The target is GDP-mannose pyrophosphatase from Spirochaetota: MRDPFNVGDTCDIDHLIWKSGERKEVFKGPIFDICTIERTSSDGRVSRFIEVDSPDWVTVIPWYRGEDGRPMFVMVQQFRHGSSTVTREFPAGVIEKGEEPVKAAIRELKEETGLDADPIKLLGNVSPNSAFMNNRSYFYLAEGLDLVAAQNLDPNEQLDVLSVPVEEILLSMGTGLYDNGIMMIALGFFLREAKLRPYLYT

The starting design is a 71-residue minibinder: SSEYSNRELQAMLGVMKVAESEGLSPEEAKAVYKELLEERGPEAKEYALNVDFGNPDDVEDLKQVIRELMS

The two are predicted to dock like this:
């Protein structure tokens, strides 16, 4: 029986595909490069487009059940130089060259919060900004949290660690300090997982 | 179970940081916060929950408490 909600790979999308041509680096940055890439449309139009050439990212959703029975997230808050604001978000970082995403998740969780976790489960990965970034963001749920070290931050990093009820974040996302797009993607993956495991948010 | 409040989390993190600044290994620092928050009883727990980690006097008092626990 065909699933009426599964549009599958058989949707006719070939008319939407642009062929890739020459990539040209126009700016080499410390954390990403800016390139242009030549594209040819299915009807033969040729143009150049911006591409941000970035390493892949990892985000870790640390979850536990608090003493009052409420599900809780461990979050970080820090000043984000791009928005010039303090944001409250999940622990996150760059996946290093040659590093497996799950290893980056374990490392970033420990570096930013001092926590180990078991289990750590991949919830999914997406293009974080498909309009012009070529990287993937990986999202992990971390359970069985255990504080095993102090934070180990880079010299230019400063962040606080805090726990927040899952319900507060779900009611407050997109307001106040909960103003980070990657955190919102993480919440989307979390809610999908919670559909299968309702105790994660009840 | 590993249930804890945000106050407890902040105390655990703060004690861990101060203990490591005193030269304790991560294992020793973990033992310190477990002693204060879990094992010594409600007075020790209330003390740890009320440390103001932004107040140098409170931090210095905590350092002395840590030294006594490790003696």

The site spans target strand residues Y64, G66, M72, D146, L147 and V161 to S163, plus an acidic loop at E67 and D68 and another loop from V148 to Q151. The binder lays its first helix across this surface, while K30 and Y33 reach in from its second helix. All structures and binding outcomes here are computed, with none measured by experiment. Each round edits the best design so far, called the parent.

## Round 1: position 6

The edit is N to H at position 6, in helix 1, where asparagine hydrogen-bonds to the backbone and side chain of target S163. Computed binding goes down. No reliable bound structure emerges, perhaps because the bulkier ring cannot reproduce the amide's bonding geometry.

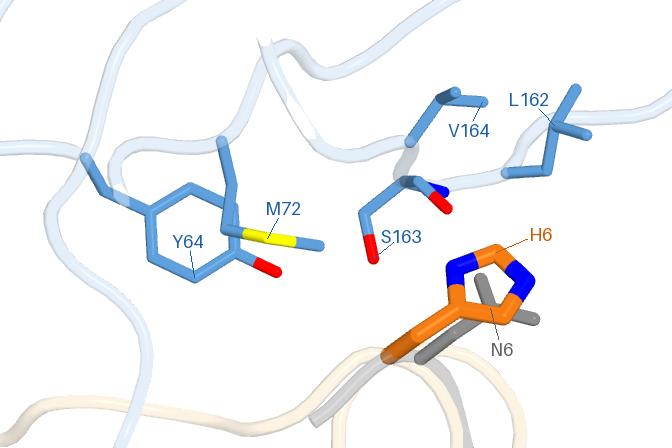
N to H at position 6 is overlaid on the parent's pose near target L162 and S163, with the old side chain gray, the new one orange and target residues blue. These views use one predicted model apiece and draw its polar contacts as dashes; a bond that most other predictions lack is treated as absent in the text.

## Round 2: position 45

K to L at position 45 replaces a helix 3 lysine that has no persistent target contact. The variant scores below the parent. Its placement on the target is uncertain, and the parent's contacts do not explain the loss.

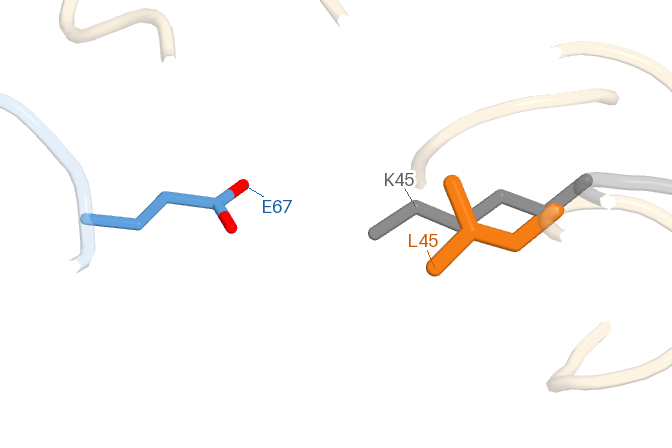
K to L at position 45 is shown with target E67.

## Round 3: position 8

E to K at position 8 reverses a negative charge in helix 1 that lies close to target E67. The edit is predicted to be beneficial and is carried forward. K8 forms a salt bridge with E67, so a likely repulsion becomes an attraction. Elsewhere, binder S2 settles against target P165, and binder Y4 loses its backbone hydrogen bond to target Y64.

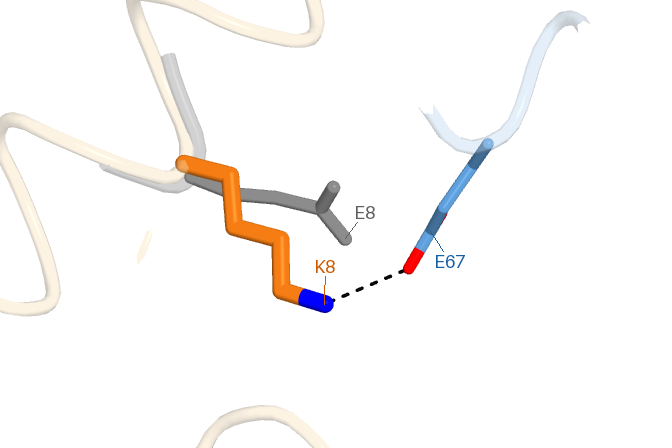
E to K at position 8 is shown beside target E67.

## Round 4: positions 2 and 10

S to V at position 2 comes with Q to D at position 10. In helix 1, S2 rests on target P165 and Q10 hydrogen-bonds to the backbone of target V161. The result is a large predicted loss, with no dependable pose. Aspartate is shorter than glutamine and lacks its hydrogen-bond donor, which may matter, though the valine could also be responsible.

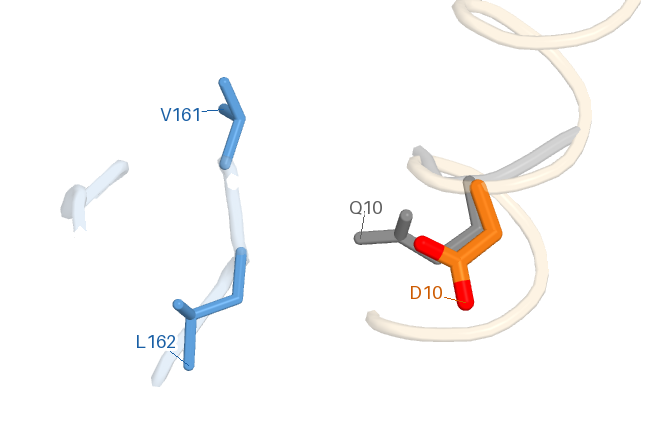
Q to D at position 10 is overlaid on the parent's pose near target V161 and L162.

## Round 5: positions 16 and 33

The edits are M to V at position 16 and Y to F at position 33. M16 lies along target L147 to A150, while Y33 touches L147 and hydrogen-bonds to its backbone. The pair scores far below the parent and cannot be placed reliably. Valine has less reach and phenylalanine lacks the hydroxyl, so either could loosen the hold around L147.

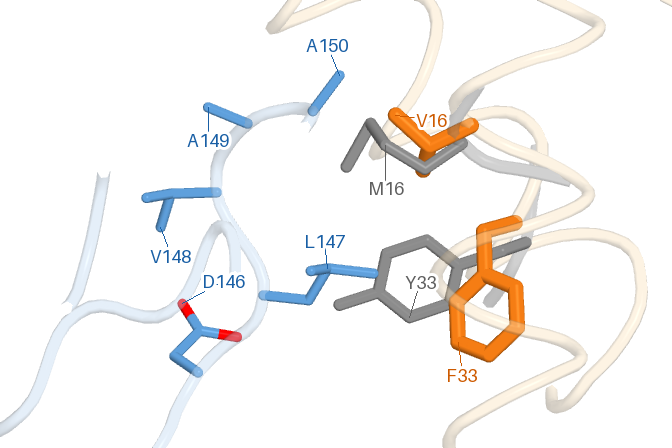
M to V at position 16 and Y to F at position 33 are shown with target D146 to A150.

## Round 6: positions 2 and 12

This round combines S to Q at position 2 with M to F at position 12. The old residues contact target P165 and L147, respectively. Computed binding goes down sharply, leaving the bound arrangement unresolved. Both replacements are bulkier, so crowding is plausible at either position.

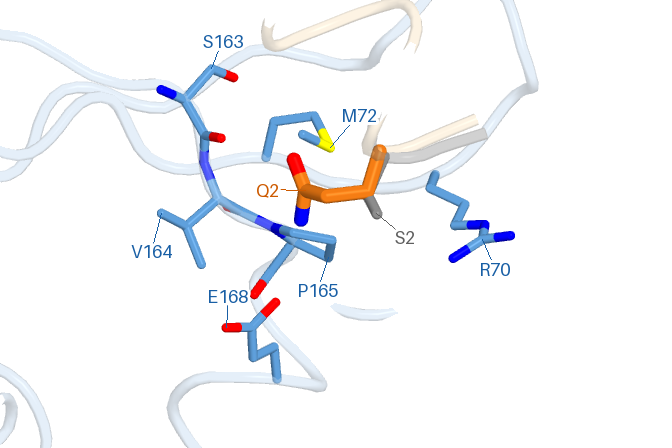
S to Q at position 2 is overlaid on the parent's pose near target R70, M72 and P165.

## Round 7: position 5

S to L at position 5 enlarges a helix 1 residue that now sits against target M72. The edit is predicted to be neutral, and the parent stays. Leucine touches target G66 as well as M72, and binder S2 gains a hydrogen bond to target R70. Extra nonpolar contact alone seems to offer little here.

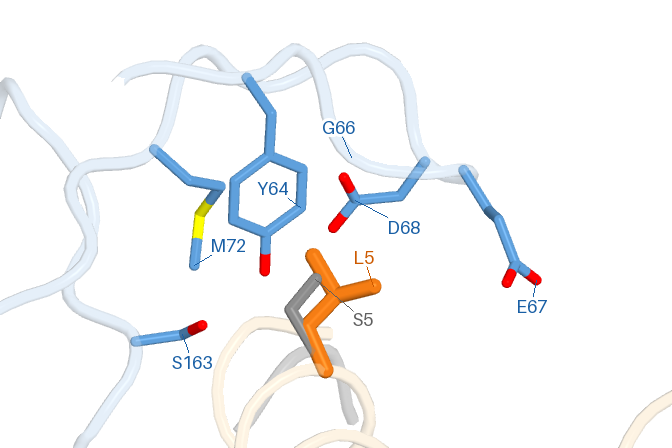
S to L at position 5 is shown with target Y64, G66 and M72.

## Round 8: positions 16 and 45

M to V at position 16 is now paired with K to E at position 45. M16 covers target L147 to A150, and in this parent K45 forms a salt bridge with target E67. The pair is predicted to impair binding severely, and no trustworthy pose results. Lost packing and repulsion from E67 are both plausible causes. V16 has now appeared in two large losses, but never alone.

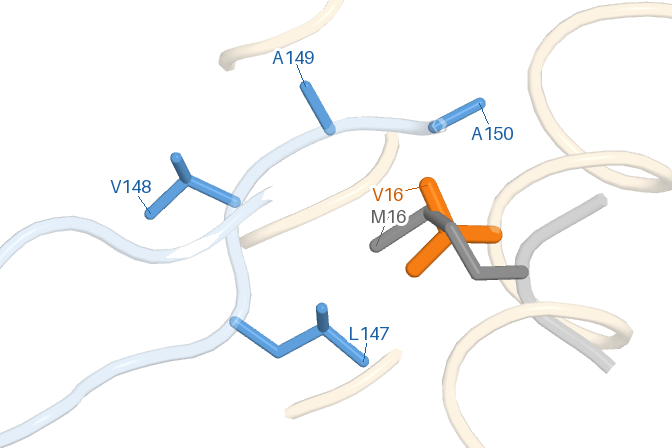
M to V at position 16 is shown against target L147 to A150.

## Round 9: position 13

The edit is L to M at position 13, where helix 1 meets target L147 and V161. Computed binding goes up, and this variant becomes the parent. Methionine keeps those partners and also reaches target Q151, suggesting that a longer, flexible nonpolar chain fits better. Binder N6 gains packing against target S163, while binder E20 loses its packing against target A150.

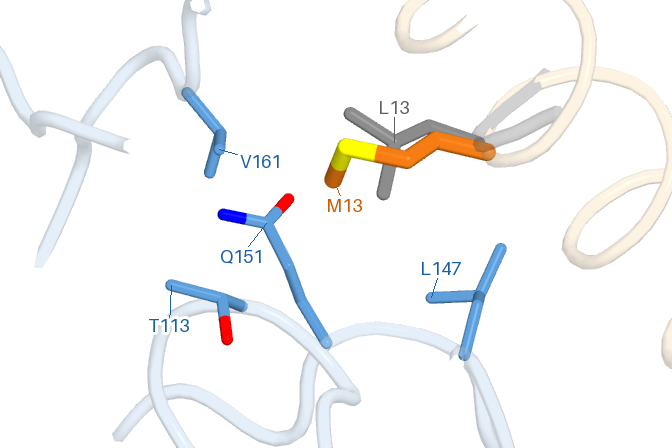
L to M at position 13 is shown among target L147, Q151 and V161.

## Round 10: positions 5 and 42

S to E at position 5 accompanies P to E at position 42. S5 touches target M72, while P42, in helix 3, has no lasting target contact. The variant scores above the parent, and both edits are kept.

E5 hydrogen-bonds to target Y64 and the E67 backbone, and fits against Y64, G66 and M72. Binder L9 picks up target V161, and binder N6 gives up its packing on target S163. The new hydrogen bonds are a plausible cause, but E42, though still without a steady contact, could contribute indirectly.

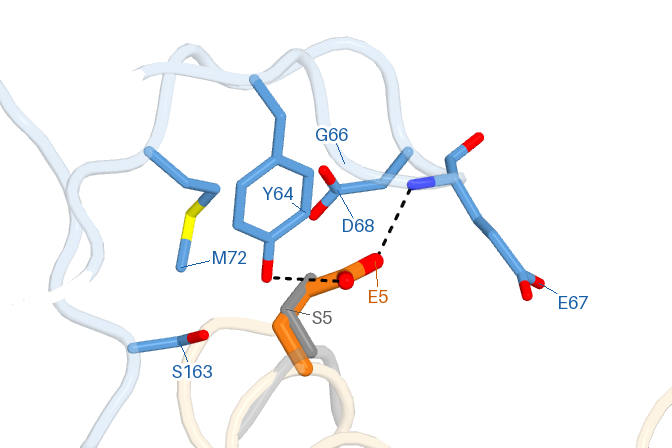
S to E at position 5 is shown with target Y64, G66, E67 and M72.

## Round 11: position 5

E to Y at position 5 replaces the glutamate bonded to target Y64 and the E67 backbone. A large predicted loss follows. Tyrosine contacts target G66, E67, D68 and M72 and hydrogen-bonds to the acidic loop, but it misses Y64, and binder S1 loses its backbone hydrogen bond to D68. The new contacts apparently cannot make up for those displaced.

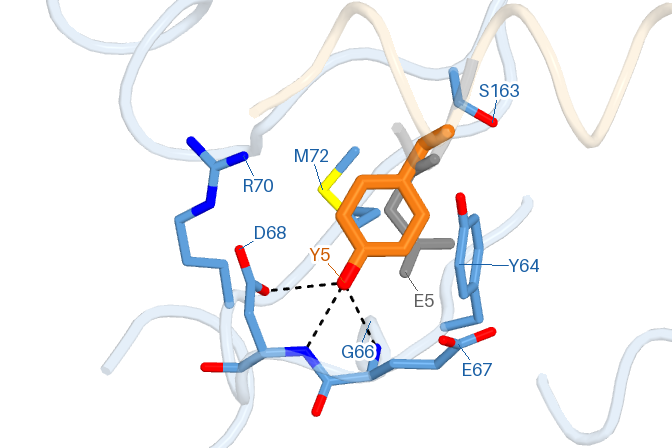
E to Y at position 5 is shown with target Y64, E67, D68 and M72.

## Round 12: positions 13 and 16

The edits are M to Q at position 13 and M to I at position 16. M13 touches target L147, Q151 and V161, and M16 spans L147 to A150. Together the edits are predicted to be deleterious.

Q13 loses Q151 but hydrogen-bonds to the backbone of target T113. I16 keeps the same partners, and binder E20 regains packing on A150. The cost may come from a polar amide in nonpolar surroundings, or from a poorer fit of branched isoleucine.

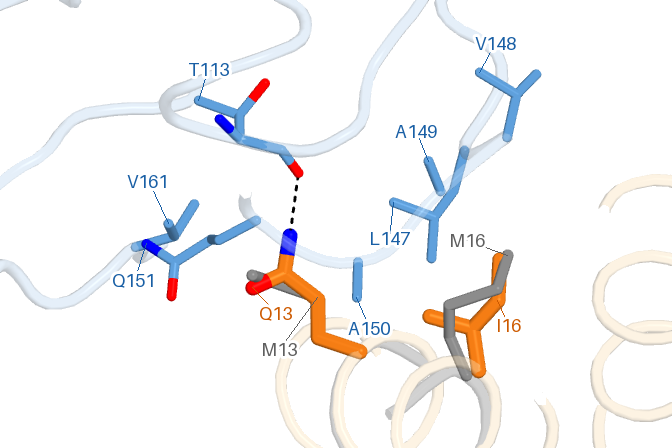
M to Q at position 13 and M to I at position 16 are shown with target T113, L147 to Q151 and V161.

## Round 13: position 20

E to M at position 20 replaces a helix 1 residue that hydrogen-bonds to the backbone of target A150. Computed binding is about unchanged, so the parent stays. Methionine only grazes A150, suggesting that the original bond contributes little.

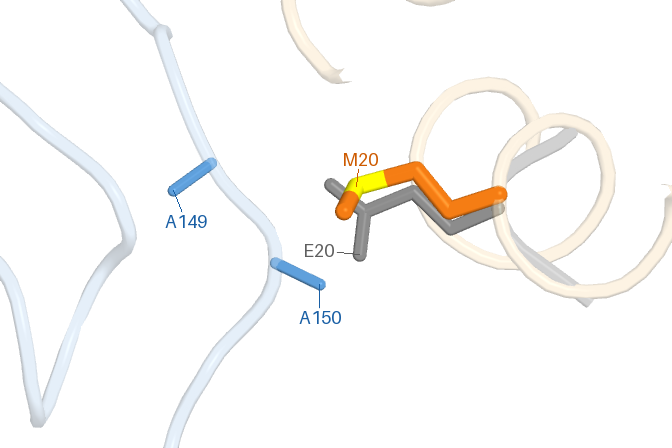
E to M at position 20 is shown near target A149 and A150.

## Round 14: positions 1 and 9

S to N at position 1 is combined with L to S at position 9. The terminal S1 makes a backbone hydrogen bond to target D68, and L9 lies on target V161 to S163. This variant scores far below the parent.

N1 preserves its bond, whereas S9 trades leucine's packing for a hydrogen bond to S163. Binder M13 also loses target Q151. Lost nonpolar contact at position 9 is the likelier cause, although the edits are not separated.

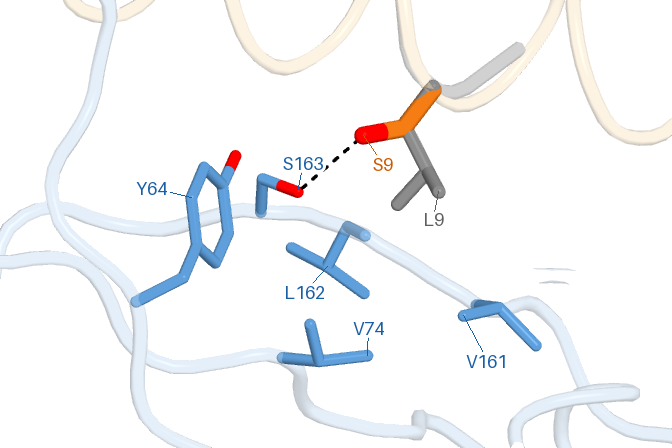
L to S at position 9 is shown over target V161, L162 and S163.

## Round 15: positions 5 and 51

E to D at position 5 comes with V to I at position 51. E5 bonds to target Y64 and the E67 backbone, while V51, in a binder loop, has no consistent target contact. The outcome is a predicted loss.

D5 keeps the backbone bond but loses Y64 and sits near the negative charge of target D68. Binder Y4 also loses a hydrogen bond to E67. Aspartate may simply be too short, though an indirect effect of I51, still without steady contact, remains possible.

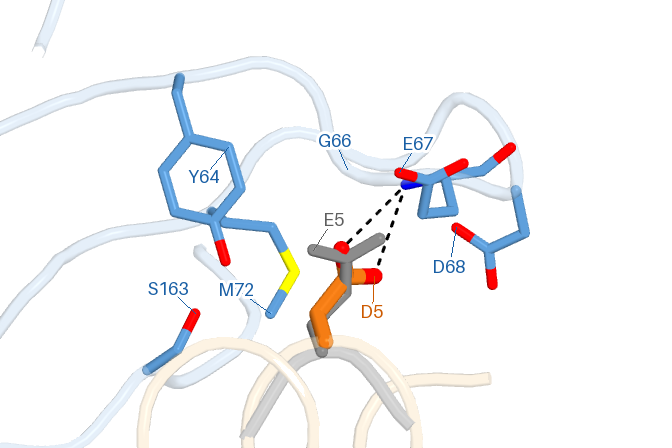
E to D at position 5 is shown with target Y64, E67 and D68.

## Round 16: position 5

E to N at position 5 puts a shorter, neutral amide in place of the glutamate that meets target Y64, G66, E67 and M72. Computed binding goes down steeply, and no convincing pose is found. Asparagine probably lacks the reach and hydrogen-bonding character to engage Y64 as glutamate does.

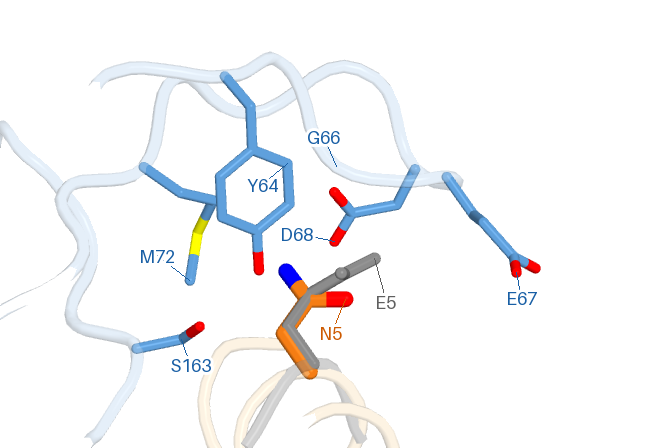
E to N at position 5 is overlaid on the parent's pose near target Y64, G66, E67 and M72.

## The final design and what the target favors

The best design comes from round 10: SSEYENRKLQAMMGVMKVAESEGLSPEEAKAVYKELLEERGEEAKEYALNVDFGNPDDVEDLKQVIRELMS

It carries S to E at position 5, E to K at position 8, L to M at position 13 and P to E at position 42. It scores far above the start, and its interface is predicted with confidence.

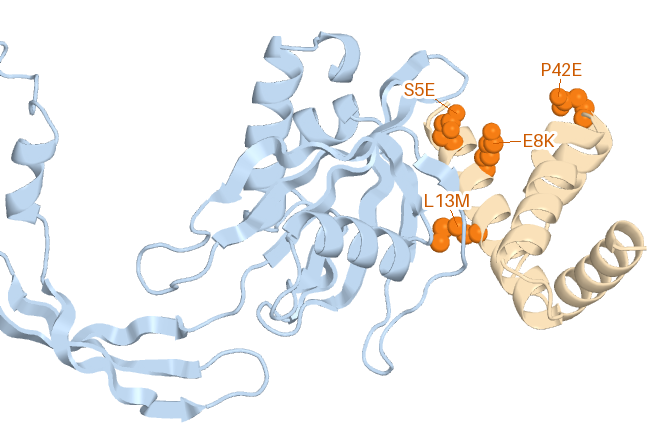
The final complex shows the target in pale blue and the binder in pale orange, with side chains that differ from the start as orange spheres.

The predictions favor a nonpolar stripe of binder L9, M12, M13 and M16 over target L147 to Q151 and V161 to S163. Around it, binder N6, Q10 and Y33 hydrogen-bond to the target backbone. Several of these positions are edited only in pairs, so their individual importance is inferred.

Near the acidic loop, the predictions favor lysine at binder positions 8 and 45, both pairing with target E67. Position 5 does best with glutamate, apparently because it reaches target Y64, while position 20 tolerates methionine. The predictions argue against acidic residues at position 8, histidine at position 6, and shorter or aromatic replacements for E5. More tentatively, they disfavor polar, beta-branched or bulky aromatic substitutions within the nonpolar stripe.